# A minibinder against L-fucose mutarotase

A tryptophan sits near the end of a helix in L-fucose mutarotase from Acidobacteriota, just before a proline-rich loop. That helix and loop form most of the site for an 89-residue minibinder. All structures and binding outcomes here are computational predictions, and none is measured in an assay.

Target sequence: MKKSAPKKSRVSKKNKRYCLTLDLKNDPKLIAEYKKYHEKIWPEITRSITGSGIVDLEIYLLGTRMFMIMEVNGKFSFEAKSKADESNPKVQEWEQLMWKFQQPLPQAKPGQKWMLMDRIFKLES

Starting binder: SEEEELFQEASRLFRELAEKVAKGDKESVERILEEIIRIMKEMLKKGNFELVEILALARDSHVDSANRVGPEFGLKGFSIEELIKALKQ

Structure prediction before any mutation:
Amino acid sequence: MKKSAPKKSRVSKKNKRYCLTLDLKNDPKLIAEYKKYHEKIWPEITRSITGSGIVDLEIYLLGTRMFMIMEVNGKFSFEAKSKADESNPKVQEWEQLMWKFQQPLPQAKPGQKWMLMDRIFKLES
Amino acid sequence: SEEEELFQEASRLFRELAEKVAKGDKESVERILEEIIRIMKEMLKKGNFELVEILALARDSHVDSANRVGPEFGLKGFSIEELIKALKQ
């Protein structure tokens, strides 16, 4: 019988969690196509994500509203990811393609897509 | 490659576009959008239709975004089919 597995939970305590939101254009064909692109993401995009210190990333959709939750390790920073993306031709190609589907939120500044969300509550044990 | 360089130039112009939209600089916005169209035409001549389609869809989305922030911009989107036809002339 396995007693307490050693320290799997301790590894997760070092990671940070970020939550972001973005909308899709309200067009059923575009929404379906967006989902299809995410069934098999370009390998270059996966490598860019994992190479930046993102250890887990999920995107959820309700109607046209998306929610992204990602878990990152100590290598990650938004500034470093952004800089690496700007010089990566395949990421730039993917980013421009995603504009076909994505709808900036009303609060977004020009050119801004995914917006970081504030945590307004955390249940403490 | 030369195509990657053209695409990167267009992508940089989209980032500059966001700055000019934020400042309300309509003349710069129009100039930048025309420059992106020039790049698209150059890519069409080289036969890179897939990349042109990506840029055209992105350009239209940026136009929509700019008009949402400042409807007085009055920018118009375009059809990729019309762009291709114009290039063949």

The tryptophan is the target's Trp99, which forms hydrogen bonds with Ser61 and His62 in binder helix 3. Binder helix 1 runs past the target's Glu86, Gln92 and Gln96 and reaches its Pro110. Each mutant is built on and compared with the template, meaning the best design so far.

## 1. Positions 8, 22 and 69

Changing glutamine 8 to leucine, alanine 22 to arginine and valine 69 to tyrosine is expected to help. In helix 1, Leu8 keeps the contact with target Gln92 and adds Ser87 and Pro89, whose ring suits a nonpolar partner. Arg22 still rests against target Pro110 and now hydrogen-bonds to its backbone. In helix 3, where valine only grazed Pro110, Tyr69 covers target Pro104, Leu105, Pro106 and Pro110 and hydrogen-bonds to the backbone of the first two. Any of these gains could matter. This mutant becomes the template.

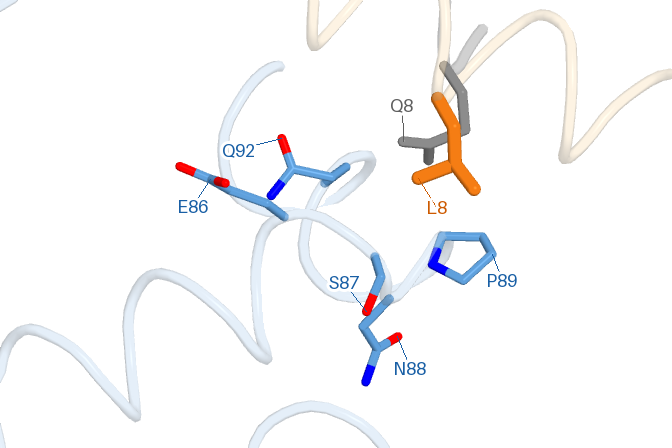
Glutamine 8 to leucine near target Ser87, Pro89 and Gln92, with the old side chain gray, the new one orange and target residues blue. Only one of the repeated predictions is pictured each time, with dashes for its possible hydrogen bonds; a bond that most other predictions lack is treated as absent in the text.

## 2. Positions 7, 51 and 61

Phenylalanine 7 to isoleucine, leucine 51 to serine and serine 61 to alanine are together expected to hurt badly. The mutant cannot be placed reliably on the target. In the template, Phe7 spans target Gln92, Glu93 and Gln96, Leu51 touches Glu93, and Ser61 hydrogen-bonds to Lys25 and the Trp99 backbone. Smaller side chains and a missing hydroxyl plausibly undermine these contacts.

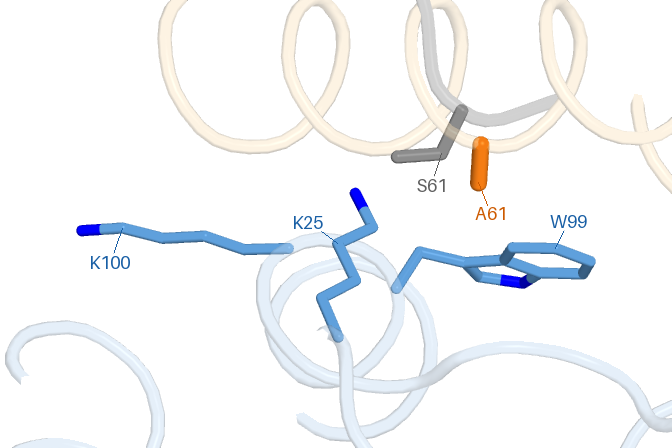
Serine 61 to alanine, overlaid on the template's pose, near target Lys25, Trp99 and Lys100.

## 3. Positions 8 and 54

Leucine 8 to lysine with isoleucine 54 to phenylalanine is expected to hurt a lot. No dependable binding arrangement emerges. Lysine brings a charge to the position facing target Pro89, while phenylalanine may be too bulky for the space Ile54 fills against target Glu93, Gln96 and Leu97.

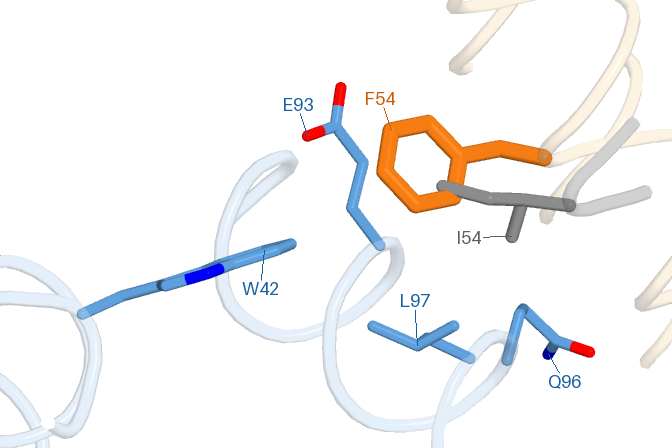
Isoleucine 54 to phenylalanine near target Glu93, Gln96 and Leu97.

## 4. Positions 7, 18 and 51

The combination of phenylalanine 7 to leucine, alanine 18 to serine and leucine 51 to valine is expected to hurt considerably. Leu7 touches target Pro89 and Glu93 but gives up Gln92 and Gln96, and the shorter Val51 scarcely reaches Glu93. Ser18 settles against target Pro110, and binder Ser11 gains a hydrogen bond to Gln92. These gains apparently cannot offset thinner coverage of the target helix.

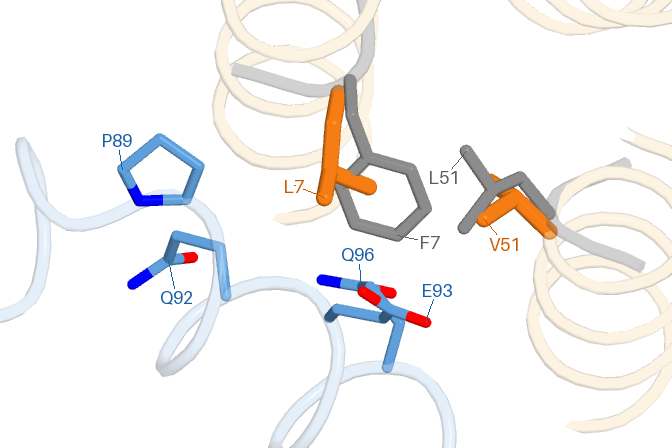
Phenylalanine 7 to leucine and leucine 51 to valine near target Pro89, Gln92, Glu93 and Gln96.

## 5. Positions 58, 61 and 69

Mutating alanine 58 to glutamate, serine 61 to glutamate and tyrosine 69 to phenylalanine is expected to hurt severely. The binder's placement becomes uncertain. Ala58 and Ser61 sit close against target Gln96 and Trp99, respectively, where long, charged side chains may be hard to accommodate. Phe69 also lacks tyrosine's hydrogen-bonding hydroxyl.

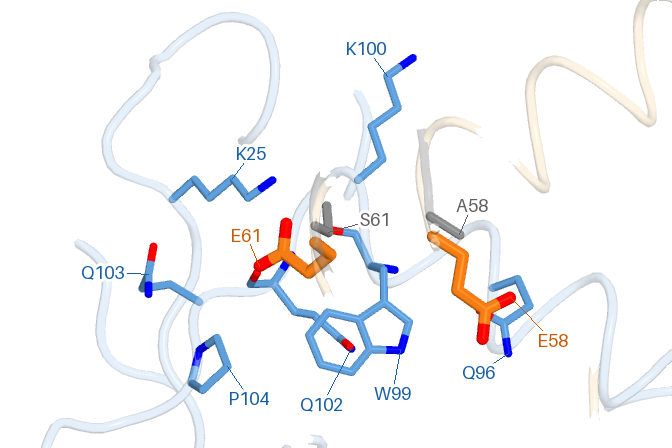
Serine 61 to glutamate and alanine 58 to glutamate, overlaid on the template's pose, near target Lys25, Gln96 and Trp99.

## 6. Positions 8, 15 and 70

With leucine 8 to serine, arginine 15 to glutamate and glycine 70 to glutamine, the changes are expected to hurt greatly. None of the new residues keeps a lasting hold on the target. Arg15's salt bridge to target Glu86 and hydrogen bond to Gln92 disappear, and glutamate may repel Glu86. Ser8 abandons the target's Pro89 patch, while loop residue 70 had little contact to lose. Binder Phe7 also leaves Gln92, although Tyr69 picks up target Lys109.

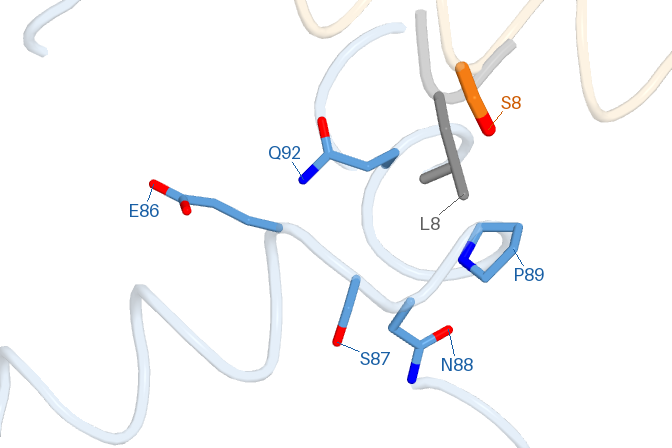
Leucine 8 to serine near target Ser87, Pro89 and Gln92.

## 7. Positions 15, 58 and 69

Arginine 15 to lysine, alanine 58 to threonine and tyrosine 69 to phenylalanine are expected to hurt substantially. Lys15 preserves the salt bridge to target Glu86 but loses the bond to Gln92, where binder Ser11 now hydrogen-bonds. Thr58 bonds to the target's Gln96 backbone and touches Trp99, yet binder His62 loses its own Trp99 bond. Phe69 retains only target Pro110. Conservative mutations can thus rearrange a hydrogen-bond network.

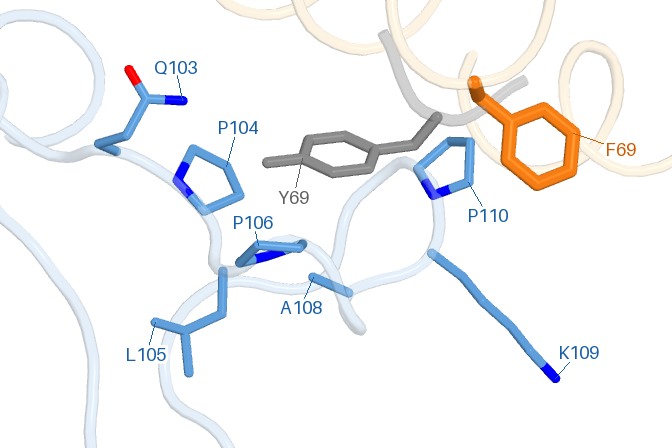
Tyrosine 69 to phenylalanine beside target Pro104, Leu105, Pro106 and Pro110.

## 8. Positions 48 and 50

Pairing asparagine 48 to phenylalanine with glutamate 50 to arginine is expected to help. Arg50, in helix 3, forms a salt bridge with target Glu93, which the glutamate never engaged, although it also approaches the positively charged Lys90. Loop residue 48 makes no consistent target contact before or after. The salt bridge is the likelier explanation, but the mutations are not tested separately. Both pass into the new template.

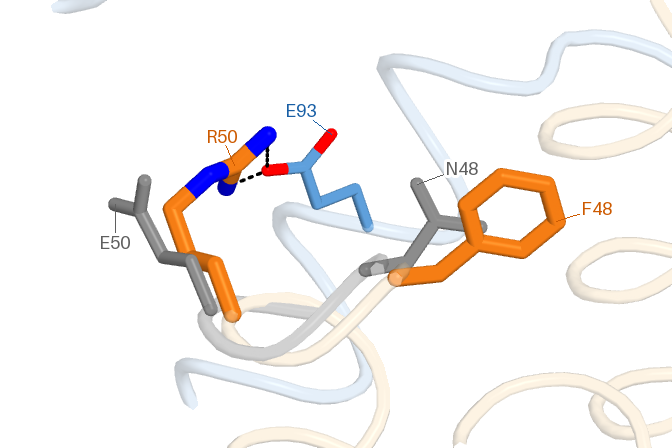
Glutamate 50 to arginine and asparagine 48 to phenylalanine, with target Glu93.

## 9. Positions 11, 15 and 21

Serine 11 to glutamine, arginine 15 to asparagine and valine 21 to phenylalanine are expected to hurt heavily. The modelled complex is unreliable. Short, neutral asparagine cannot reproduce Arg15's salt bridge to target Glu86. The larger residues at 11 and 21 may also crowd target Gln92 and Pro110, which serine and valine already reach.

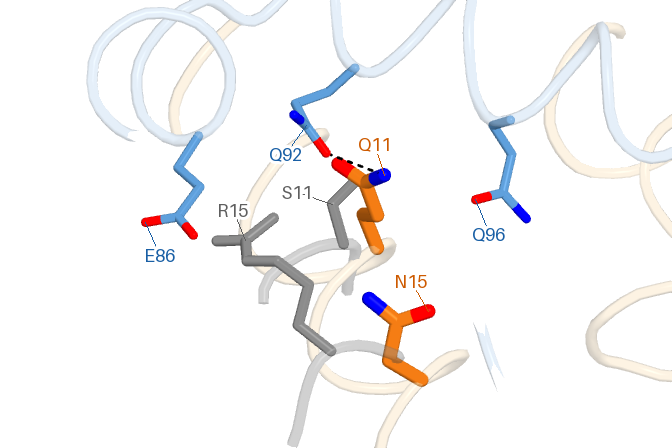
Serine 11 to glutamine and arginine 15 to asparagine near target Glu86, Gln92 and Gln96.

## 10. Positions 21, 55 and 69

Introducing valine 21 to tryptophan, leucine 55 to asparagine and tyrosine 69 to asparagine is expected to hurt a great deal. No trustworthy placement results. Val21 and Tyr69 both lean on target Pro110, now the tyrosine's only firm contact, so one mutation adds bulk there while another removes a ring. Leu55 has no regular target partner, but making it polar could disturb the binder's fold.

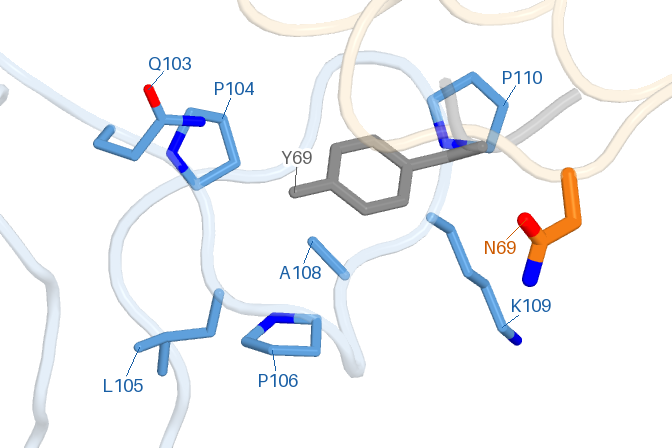
Tyrosine 69 to asparagine, overlaid on the template's pose, near target Pro104, Pro106 and Pro110.

## 11. Positions 8, 50 and 55

Taken together, leucine 8 to isoleucine, arginine 50 to histidine and leucine 55 to methionine are expected to hurt seriously. Ile8 keeps target Pro89 but loses Ser87 and Gln92, suggesting that shape matters as well as hydrophobicity. Histidine is mostly neutral, and His50 offers target Glu93 a hydrogen bond in place of the salt bridge. Met55 merely brushes target Gln96.

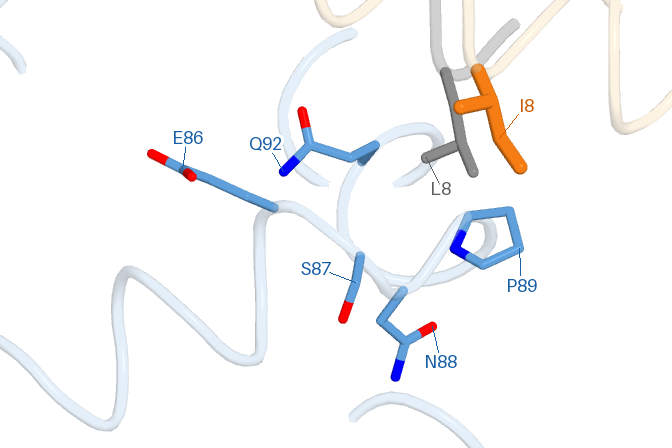
Leucine 8 to isoleucine near target Ser87, Pro89 and Gln92.

## 12. Positions 4 and 68

Glutamate 4 to lysine plus arginine 68 to serine is expected to hurt sharply. Lys4 touches target Pro89 just as glutamate does. Arg68, which bonded to the target's loop backbone in the starting design, only skims Gln103 in this template, and Ser68 has no lasting contact. The binder shifts on the target, but these small local differences do not explain so large a loss.

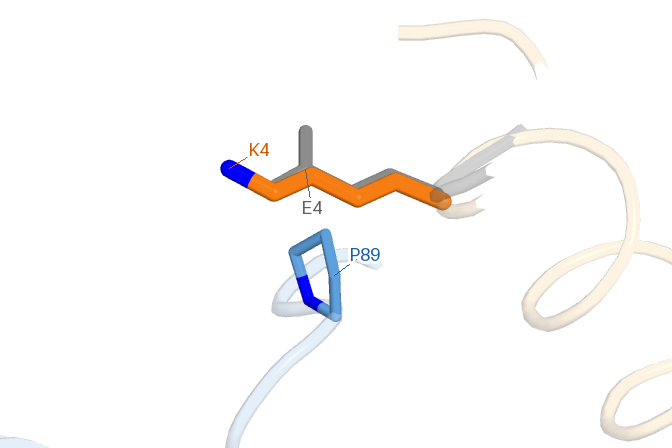
Glutamate 4 to lysine beside target Pro89.

## 13. Positions 21 and 58

Together, valine 21 to isoleucine and alanine 58 to glycine are expected to hurt. Ile21 maintains the contact with target Pro110. Without alanine's methyl group, Gly58 only grazes target Gln96 and Trp99. Binder Ser61 and His62 also lose their hydrogen bonds to target Lys25 and Trp99, respectively. Glycine's flexibility may loosen this stretch of helix 3.

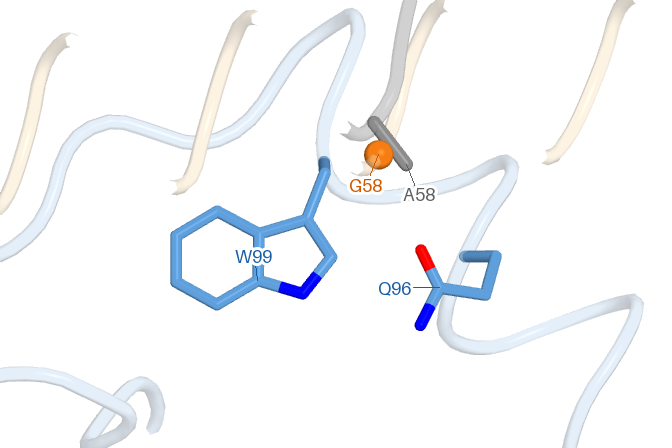
Alanine 58 to glycine near target Gln96 and Trp99.

## 14. Positions 22, 60 and 65

The set of arginine 22 to glutamate, aspartate 60 to asparagine and serine 65 to glutamine is expected to help. Glu22 stays against target Pro110, trading a backbone hydrogen bond for a salt bridge to Lys109. Ser65 bonded only to the target's Gly111 backbone. The longer Gln65 bonds to the backbone of Lys109, Gly111 and Gln112 and nestles against Pro104 and Pro110. Residue 60 remains without a steady partner. Charge pairing and an amide suited to exposed backbone may both contribute. This mutant is the new template.

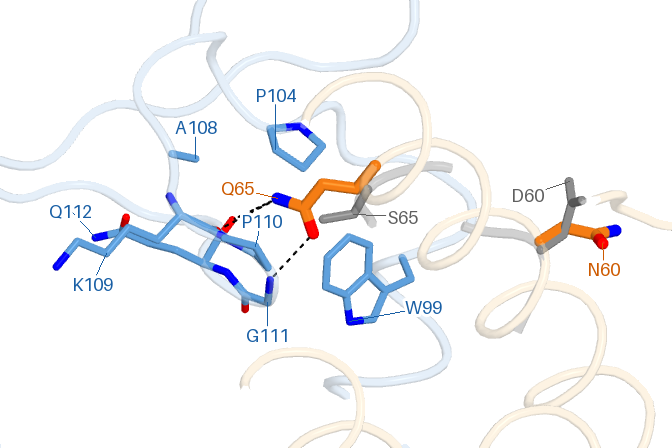
Serine 65 to glutamine and aspartate 60 to asparagine, with target Pro104, Lys109, Pro110, Gly111 and Gln112.

## 15. Positions 7, 14 and 62

Phenylalanine 7 to isoleucine, phenylalanine 14 to leucine and histidine 62 to glutamine are expected to hurt badly. The prediction finds no convincing way to seat the binder. Both phenylalanines lie against target Gln96, and His62 both touches and hydrogen-bonds to Trp99. Losing these rings probably strips flat contact surface from the center of the interface.

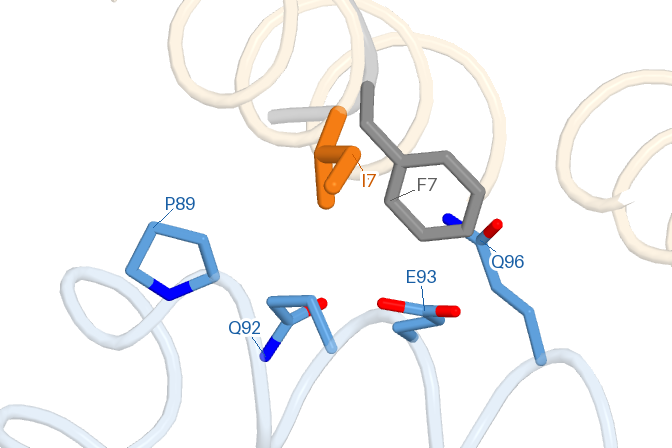
Phenylalanine 7 to isoleucine near target Gln92, Glu93 and Gln96.

## 16. Positions 10, 62 and 80

Combining alanine 10 to glycine, histidine 62 to glutamine and isoleucine 80 to phenylalanine is expected to hurt markedly. Gln62 keeps none of histidine's hold on target Trp99. Binder Leu8 also leaves target Ser87, Ile54 leaves Leu97, and Arg50 moves away from Lys90. Residues 10 and 80, in helices 1 and 4, have no consistent target contact but might act through the fold, so position 62 cannot take the blame alone.

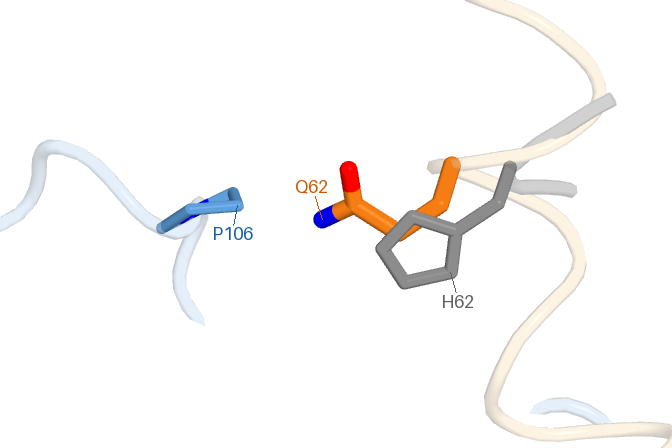
Histidine 62 to glutamine, with the template overlaid on the mutant's pose and target Pro106 drawn.

## 17. Positions 15, 21 and 58

Arginine 15 to lysine, valine 21 to glycine and alanine 58 to threonine are expected to hurt severely. Lys15 again keeps target Glu86 but loses Gln92, and Gly21 hardly reaches Pro110. Thr58 again bonds to the target's Gln96 backbone, while binder His62 loses its bond to Trp99, Ser61 its bond to Lys25, and Phe14 its contact with Gln96. New contacts from binder Glu22 and Tyr69 to target Lys109 apparently do not compensate.

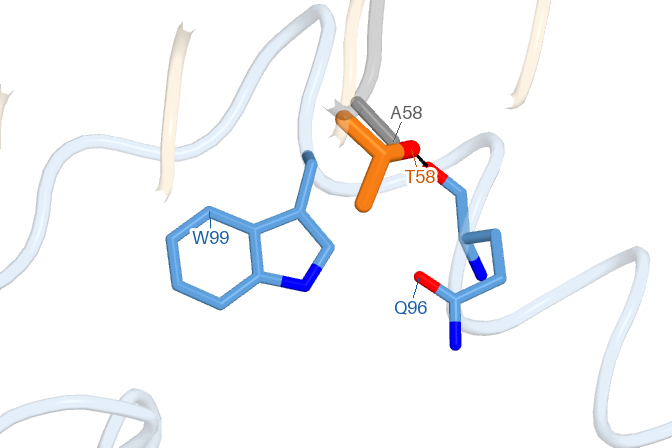
Alanine 58 to threonine near target Gln96 and Trp99.

## The resulting design

Mutant 14 is the best design overall, with a confidently modelled interface and predicted binding far better than the start's. It carries the new residues Leu8, Glu22, Phe48, Arg50, Asn60, Gln65 and Tyr69.

Final binder: SEEEELFLEASRLFRELAEKVEKGDKESVERILEEIIRIMKEMLKKGFFRLVEILALARNSHVDQANRYGPEFGLKGFSIEELIKALKQ

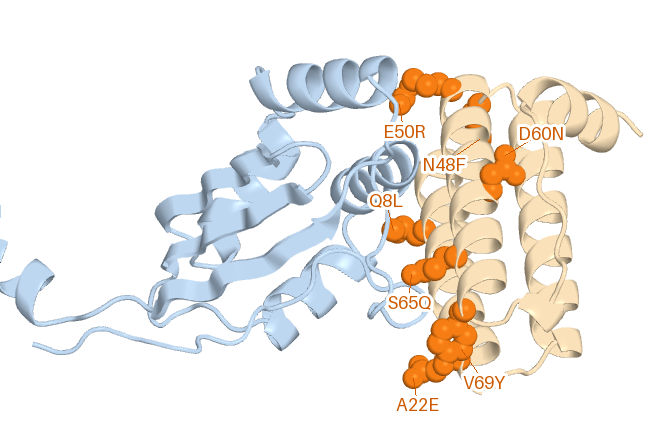
The final complex, with the target pale blue, the binder pale orange and side chains that differ from the start as orange spheres.

## What this target wants

Because the mutations always arrive in groups, preferences at single positions are inferences. Along the target helix, the predictions favor aromatic binder residues at 7 and 14 over Gln96, leucine at 8 against Pro89, and Leu51 and Ile54 beside Glu93 and Leu97. Around target Trp99, they favor a compact Ala58 with Ser61 and His62 as hydrogen-bonding partners. At the target loop, they favor Val21 and Tyr69 against Pro110, with Gln65 reaching the backbone.

Complementary charges complete the predicted interface: binder Arg15 meets target Glu86 while also bonding to Gln92, Arg50 meets Glu93, and Glu22 meets Lys109.

The predictions argue against removing rings at binder positions 7, 14 and 62, replacing Arg15, or putting glycine or bulky aromatics at 21. Position 58 deserves particular caution, since both glycine and threonine there coincide with the loss of His62's hydrogen bond to target Trp99.